Interviewer: The target is a carrier domain-containing protein from Streptomyces, with this sequence: MSATQDRLFALVSDKLGVLAEELNTEATFDSLDLDSLALIELSVIVQKEFGVQIDETALTSENTFGDVLATIDAKAPVA

The starting minibinder is: SLRMRRVIKALKEFLANARLALIKAALASGEPKMDADKLIRELEGYYELAVEEVERQLGDSEDYEDALAEVKTILEKLKEAIEVKAEFFNQ

Co-folded model of the target and the binder:
Amino acid sequence: MSATQDRLFALVSDKLGVLAEELNTEATFDSLDLDSLALIELSVIVQKEFGVQIDETALTSENTFGDVLATIDAKAPVA
Amino acid sequence: SLRMRRVIKALKEFLANARLALIKAALASGEPKMDADKLIRELEGYYELAVEEVERQLGDSEDYEDALAEVKTILEKLKEAIEVKAEFFNQ
Repeated sequence: MSATQDRLFALVSDKLGVLAEELNTEATFDSLDLDSLALIELSVIVQKEFGVQIDETALTSENTFGDVLATIDAKAPVA
Repeated sequence: SLRMRRVIKALKEFLANARLALIKAALASGEPKMDADKLIRELEGYYELAVEEVERQLGDSEDYEDALAEVKTILEKLKEAIEVKAEFFNQ
């Protein structure tokens, strides 16, 4: 489990109220009952905490936290 | 109550869609900067319609004040989302 994943999941549990034991990279947002407002809140979390722009129209209920992590990692600076 | 939950769900979707439409229009305008204050004022117009709907649907309900508080919370979350979007667009 990466440091990025640990940080994202902590923020999501704290701010969106998803139980930590339900968080994983494979469950769809729909399966976690995350509605459109929750996905907007998630986009805010990602942009503010990781400094990565995310197009909230690209996040749908069929996406997963794995998809979000992949987006964050793709935009990480190269050392 | 079930009635309150139905009203809040509909108004949440209404306001989230209003934000999306406002963002899309701003992006389509071709303007080099996104004016968050203007977009928030326009969103607040939609919020006023949502408040009127709470009054219409729940004005006789003991849930009325709780419903108003929930719609206000939704507004504040959407305002923050507009501010963040504009900040990224403008940098």

Designer: All structures and outcomes here are computed, not measured, and may differ from real binding.

Interviewer: Should Arg19→Lys in the binder be avoided?

Designer: No, it boosts predicted binding. Lysine, on helix 1, keeps arginine's salt bridge to target Glu56 and adds contact with target Ile40. Binder Ala16 and Leu20 also gain contacts, so the slimmer side chain may let the helix settle closer. This becomes the parent sequence.

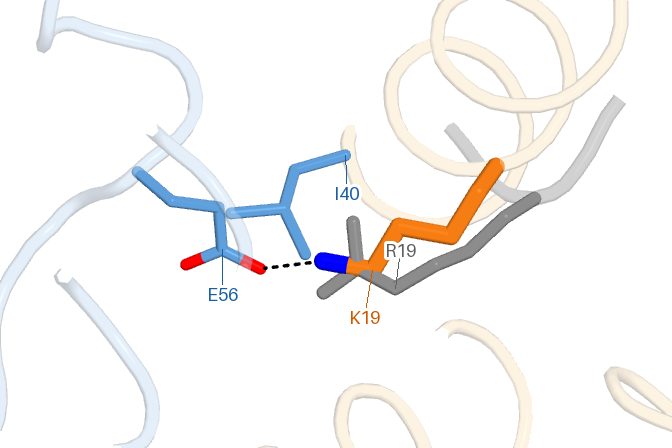
Arg19→Lys beside target Ile40 and Glu56, with the old side chain gray, the new one orange and target residues blue. Throughout, dashed lines are the polar contacts of just the one model drawn; the discussion ignores those that don't recur across predictions.

Interviewer: Is Asn17→Pro/Leu78→Ile predicted to improve on the parent sequence?

Designer: No, it's a big step backward, with no reliable docked arrangement. Asn17 only grazes target Ser36, while Leu78, on helix 3, rests against target Leu37 and Ile40. Proline could disrupt helix 1, and isoleucine's branching could spoil the fit, but I can't separate them.

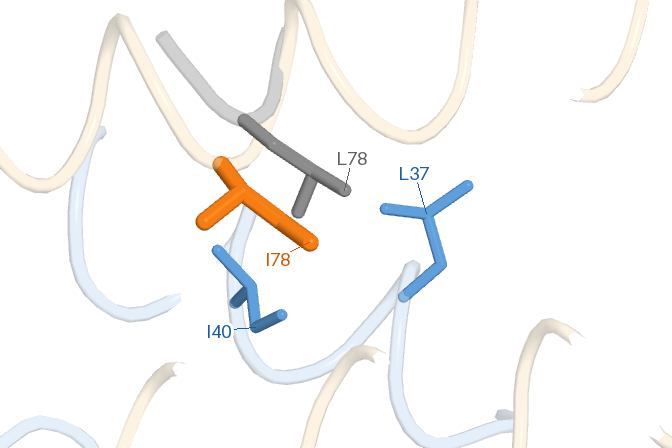
Leu78→Ile near target Leu37 and Ile40.

Interviewer: What verdict would you give Lys12→Ala/Glu13→Arg?

Designer: Very unfavourable; modelled binding plunges. Lys12 pairs with target Asp35 and leans on Leu37, and Glu13 hydrogen-bonds to target Ser36. Neither replacement holds a contact. Removing Glu13's negative charge near Asp35 evidently doesn't compensate.

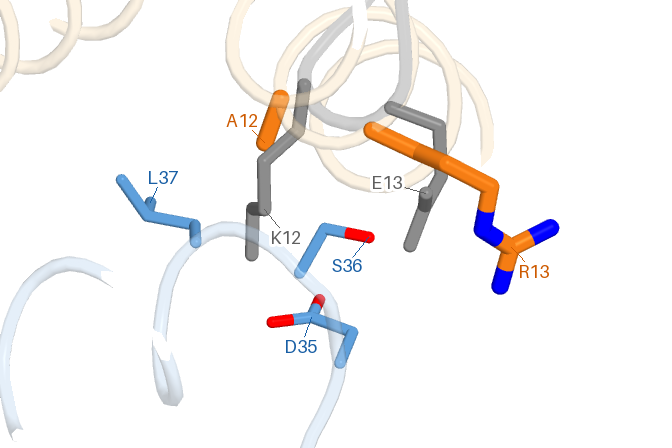
Lys12→Ala/Glu13→Arg by target Asp35, Ser36 and Leu37.

Interviewer: What's the predicted effect of Ile23→Arg?

Designer: Negative, strongly. Ile23, on helix 1, sits against target Thr57, and with arginine the complex has no dependable pose. A long, charged side chain may not fit there, despite the target's acidic residues nearby.

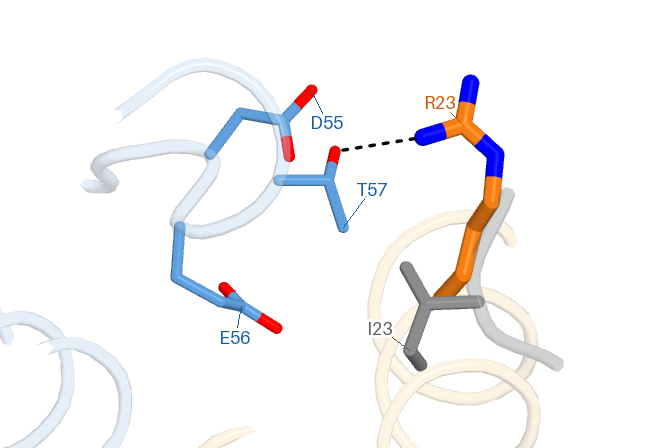
Ile23→Arg near target Asp55, Glu56 and Thr57.

Interviewer: Describe the change in predicted affinity from Leu20→Phe/Leu78→Tyr.

Designer: It falls steeply, and the placement becomes uncertain. Both leucines touch target Ile40, with Leu20 also reaching Glu56 and Thr57. Aromatic rings may be too bulky, though either swap could be responsible.

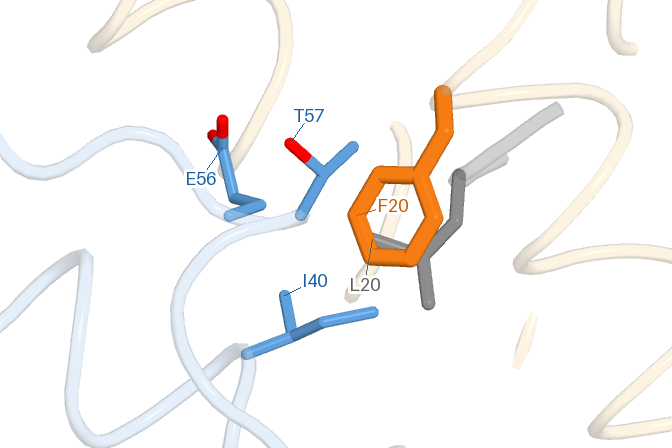
Leu20→Phe near target Ile40, Glu56 and Thr57.

Interviewer: What's the net effect of Ala16→Val?

Designer: A net gain in predicted binding. Alanine touches target Ser36, whereas valine reaches from helix 1 to the target's hydrophobic Leu37 and Ile40. That apparently outweighs losing Glu13's hydrogen bond and Leu20's contacts with target Ile40 and Thr57. Val16 joins the parent sequence.

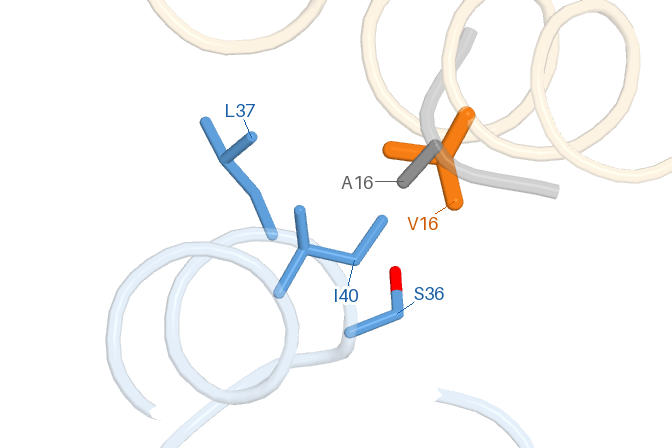
Ala16→Val beside target Ser36, Leu37 and Ile40.

Interviewer: Should Ala81→Val/Val84→Trp be avoided?

Designer: Yes, predicted binding drops sharply, and no convincing pose emerges. On helix 3, Ala81 just brushes target Ile40 and Val44, and Val84 lies against target Gln47 and Lys48. Enlarging both plausibly pushes the helix away.

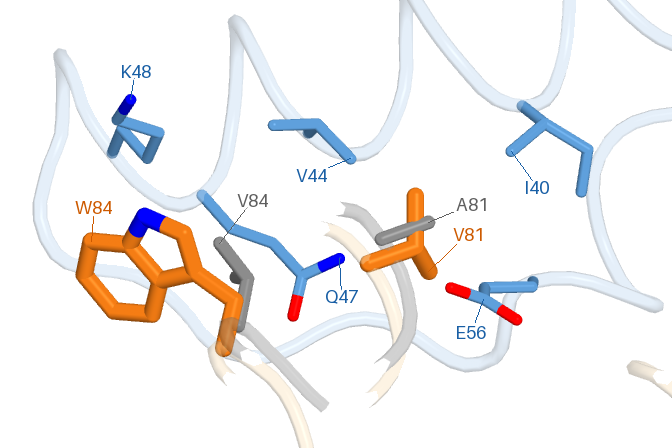
Ala81→Val/Val84→Trp near target Ile40, Val44, Gln47, Lys48 and Glu56.

Interviewer: Is Lys19→Tyr/Phe88→Met expected to beat the parent sequence?

Designer: Yes, it's a predicted improvement. Tyrosine trades the salt bridge for a hydrogen bond to target Glu56 and lies against both that residue and Ile40. Methionine, on helix 3, keeps phenylalanine's contacts with target Gln47, Gly51, Val52 and Gln53, and a backbone hydrogen bond to Gln53 appears. Binder Leu20 also recovers its lost contacts. The swaps share the credit, and both enter the parent sequence.

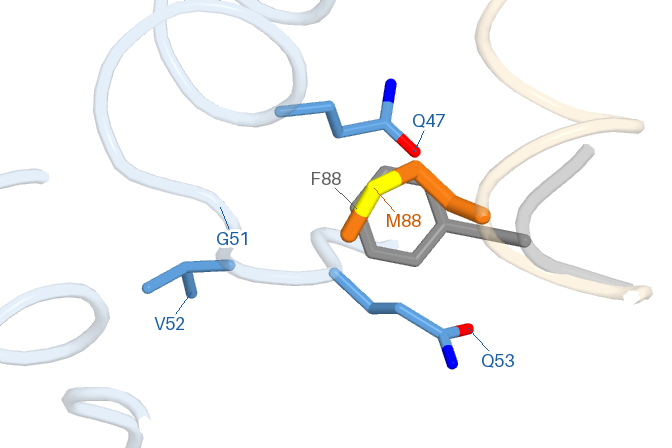
Phe88→Met beside target Gln47, Gly51, Val52 and Gln53.

Interviewer: What's your verdict on Ile23→His/Glu80→Thr?

Designer: Unfavourable; computed binding goes down. Histidine hydrogen-bonds to target Glu56, which isoleucine only skims, but threonine gives up Glu80's salt bridge from helix 3 to target Lys48. Binder Val16 and Leu20 lose contacts too, so the new bond may come at the expense of packing.

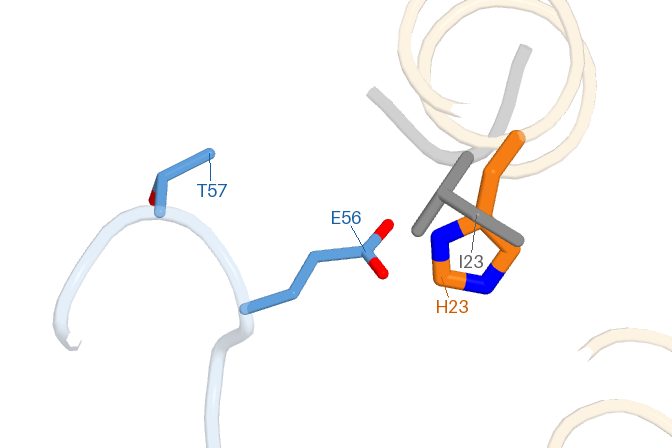
Ile23→His near target Glu56 and Thr57.

Interviewer: How is Leu20→Gln predicted to affect binding?

Designer: Negatively. Leucine spans target Ile40, Glu56 and Thr57, while glutamine hardly reaches Ile40. Binder Lys24 also leaves target Thr57. A polar amide seems a poor substitute for leucine's hydrophobic surface.

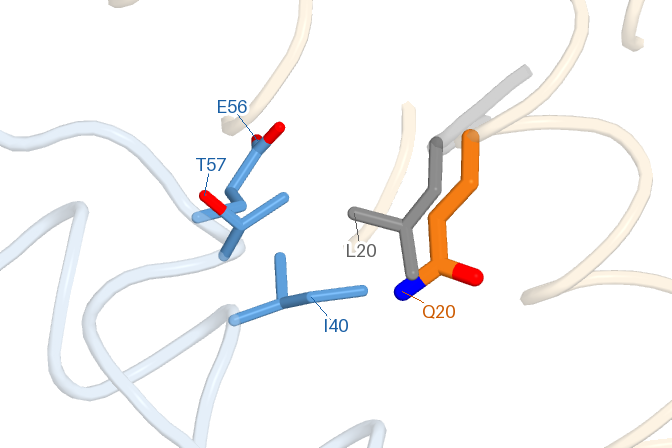
Leu20→Gln near target Ile40, Glu56 and Thr57.

Interviewer: How does predicted affinity change with Glu13→Leu/Lys24→Trp?

Designer: It falls. Glu13 by now only grazes target Ser36, and Lys24 rests on target Thr57. Neither replacement finds a lasting partner, and binder Leu20 loses all three contacts. The added hydrophobic surface on helix 1 appears to go unused.

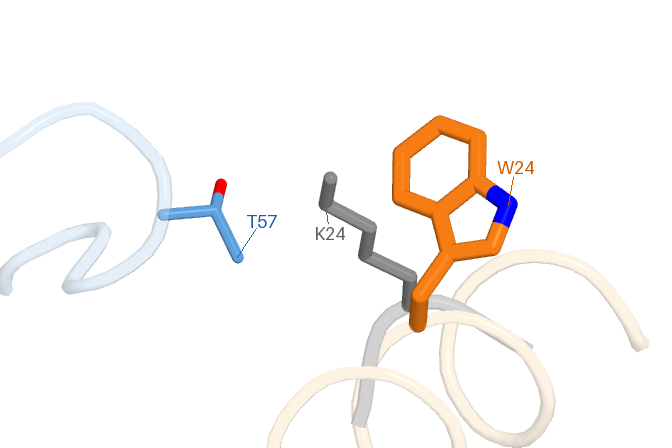
Lys24→Trp near target Thr57.

Interviewer: What's the net effect of Leu20→His?

Designer: A net loss in modelled binding. Histidine keeps target Ile40 but lets go of Glu56 and Thr57, and binder Val16 and Lys24 each lose a contact. As with glutamine, a more polar side chain seems unable to fill leucine's place.

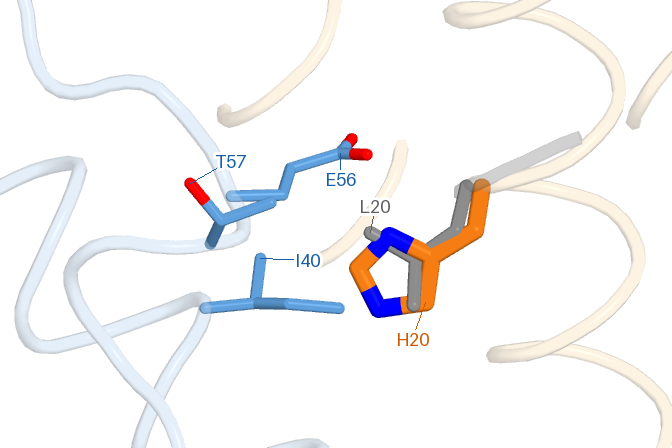
Leu20→His near target Ile40, Glu56 and Thr57.

Interviewer: Should Lys24→Arg/Glu80→Ala be avoided?

Designer: Yes, predicted binding drops. Arginine makes less contact with target Thr57 than lysine does, and alanine forfeits the salt bridge to target Lys48 without touching anything else steadily. Either loss could matter.

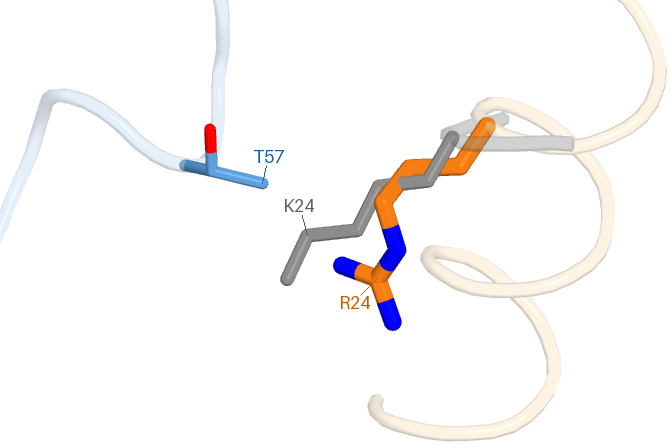
Lys24→Arg near target Thr57.

Interviewer: Is Ala81→Tyr a predicted improvement on the parent sequence?

Designer: No, a large step backward. Tyrosine covers target Ile40, Glu41 and Val44 and hydrogen-bonds to Glu41, much more than alanine manages. But binder Tyr19 loses target Glu56, and Lys24 loses Thr57. I infer that bulk on helix 3 shifts helix 1 out of position.

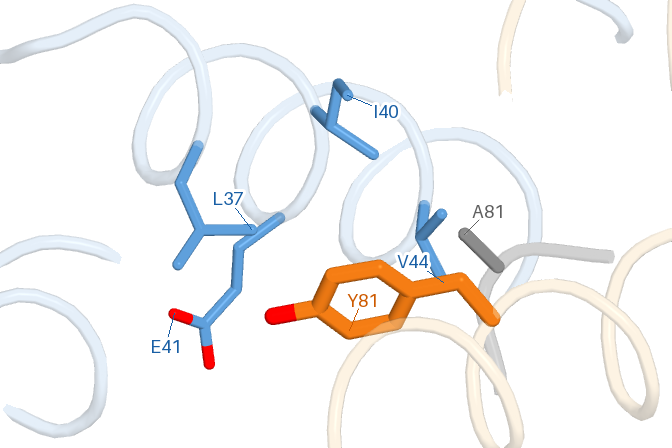
Ala81→Tyr beside target Leu37, Ile40, Glu41 and Val44.

Interviewer: What verdict does Lys12→Arg get?

Designer: Neutral; predicted binding is flat. Arginine preserves the salt bridge to target Asp35 and the contact with Leu37, so either long, positive side chain seems to serve. The parent sequence keeps lysine.

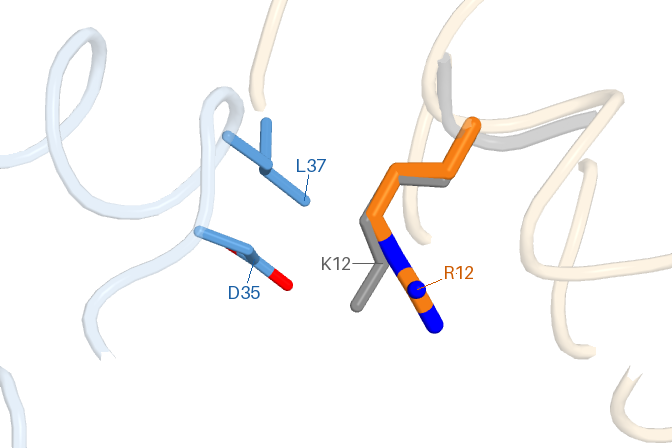
Lys12→Arg beside target Asp35 and Leu37.

Interviewer: And the predicted effect of Ile23→Trp?

Designer: Negative. Tryptophan loses even isoleucine's light touch on target Glu56 and Thr57, while binder Val16 and Leu20 shed contacts. Together with the arginine and histidine mutants, this suggests larger residues here disturb the neighbouring packing.

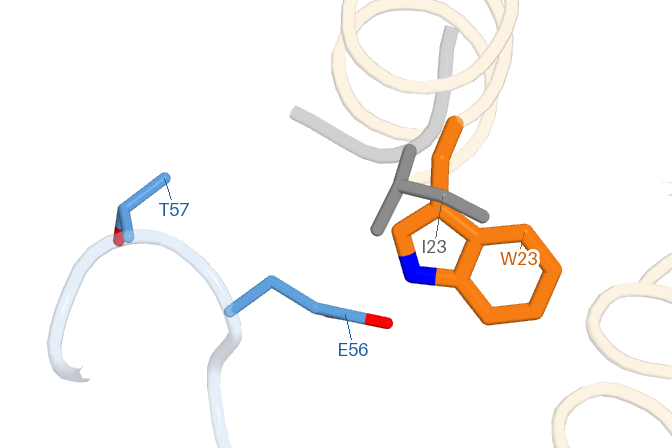
Ile23→Trp near target Glu56 and Thr57.

Interviewer: Describe what Val16→Ala/Glu80→Tyr does to predicted affinity.

Designer: It holds about steady. Alanine gives up target Leu37 and Ile40, though binder Glu13 regains its hydrogen bond to target Ser36. Tyrosine exchanges the salt bridge to target Lys48 for contact with Val44. Since valine helped earlier, tyrosine may be offsetting its removal, but that's uncertain. The parent sequence stands.

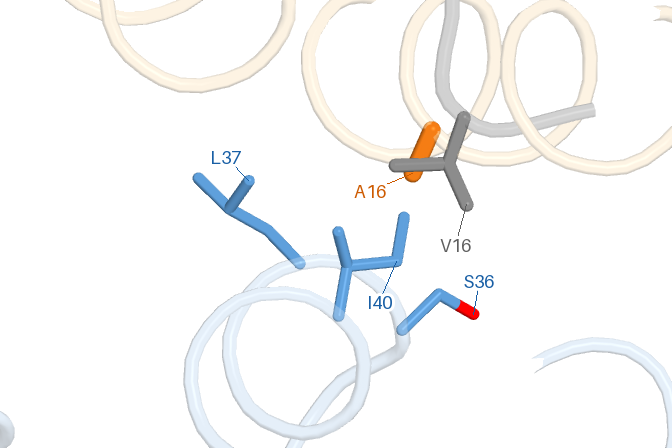
Val16→Ala near target Ser36, Leu37 and Ile40.

Interviewer: What's the net effect of Glu80→Leu?

Designer: Essentially none is predicted. Leucine loses the salt bridge to target Lys48 but settles against Val44, so hydrophobic contact can apparently replace the charge pair. The shorter threonine and alanine achieve neither properly. Glu80 stays.

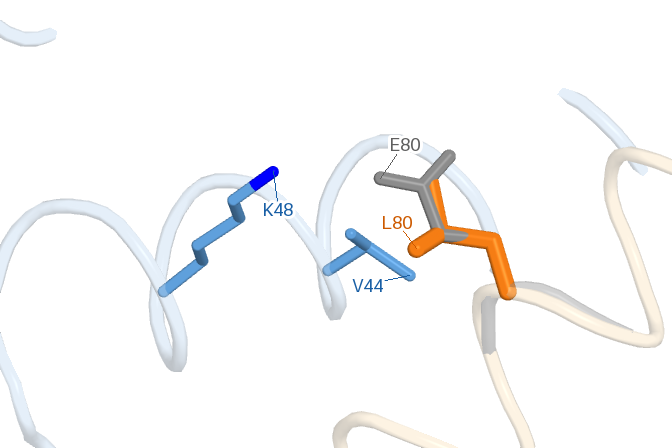
Glu80→Leu near target Val44 and Lys48.

Interviewer: Should Leu78→Tyr/Met88→Gln be avoided?

Designer: Yes, predicted binding drops heavily. Tyrosine adds target Ile40 to leucine's contact with Leu37, but binder Lys12 and Val16 lose target Leu37, and Leu20 loses Ile40. Glutamine retains target Gln47 and the backbone bond to Gln53, yet no longer lies against Gly51, Val52 and Gln53. Crowding at 78 and thinner packing at 88 could both contribute.

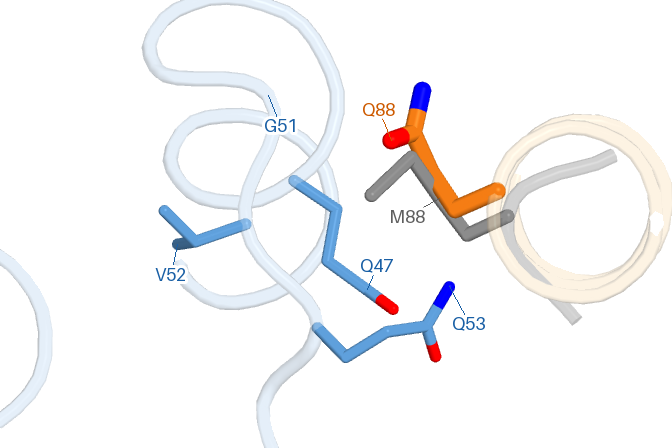
Met88→Gln near target Gln47, Gly51, Val52 and Gln53.

Interviewer: Which design comes out best overall?

Designer: The one carrying Ala16→Val/Arg19→Tyr/Phe88→Met, predicted to bind far better than the start, with a confidently modelled interface: SLRMRRVIKALKEFLVNAYLALIKAALASGEPKMDADKLIRELEGYYELAVEEVERQLGDSEDYEDALAEVKTILEKLKEAIEVKAEMFNQ

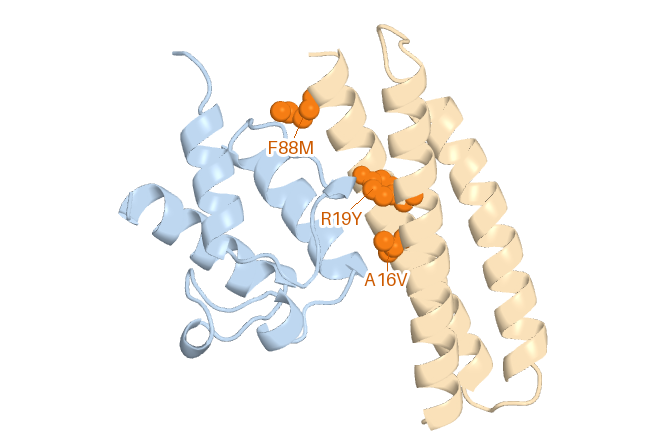
The final complex, with the target pale blue, the binder pale orange and side chains differing from the start as orange spheres.

Interviewer: So what does this target want from a binder?

Designer: The predictions favour moderately sized hydrophobic residues over the target's Leu37 and Ile40, supplied by binder Val16, Leu20, Ile74 and Leu78. Tyr19 suits target Ile40 and Glu56, Val84 meets target Gln47 and Lys48, and Met88 covers the target loop from Gly51 to Gln53.

Around that core, they favour complementary charges: lysine or arginine at binder position 12 for target Asp35, and the untested Lys77 and Lys85 for target Glu41 and Glu56. Position 80 can use glutamate for target Lys48 or leucine for Val44.

They disfavour polar residues at 20, larger ones at 23 and bulk at 81. Replacing Leu78 or Lys24 also fares poorly, though only in paired swaps. Above all, they favour keeping both helices seated, since a new contact counts for little when it displaces existing ones.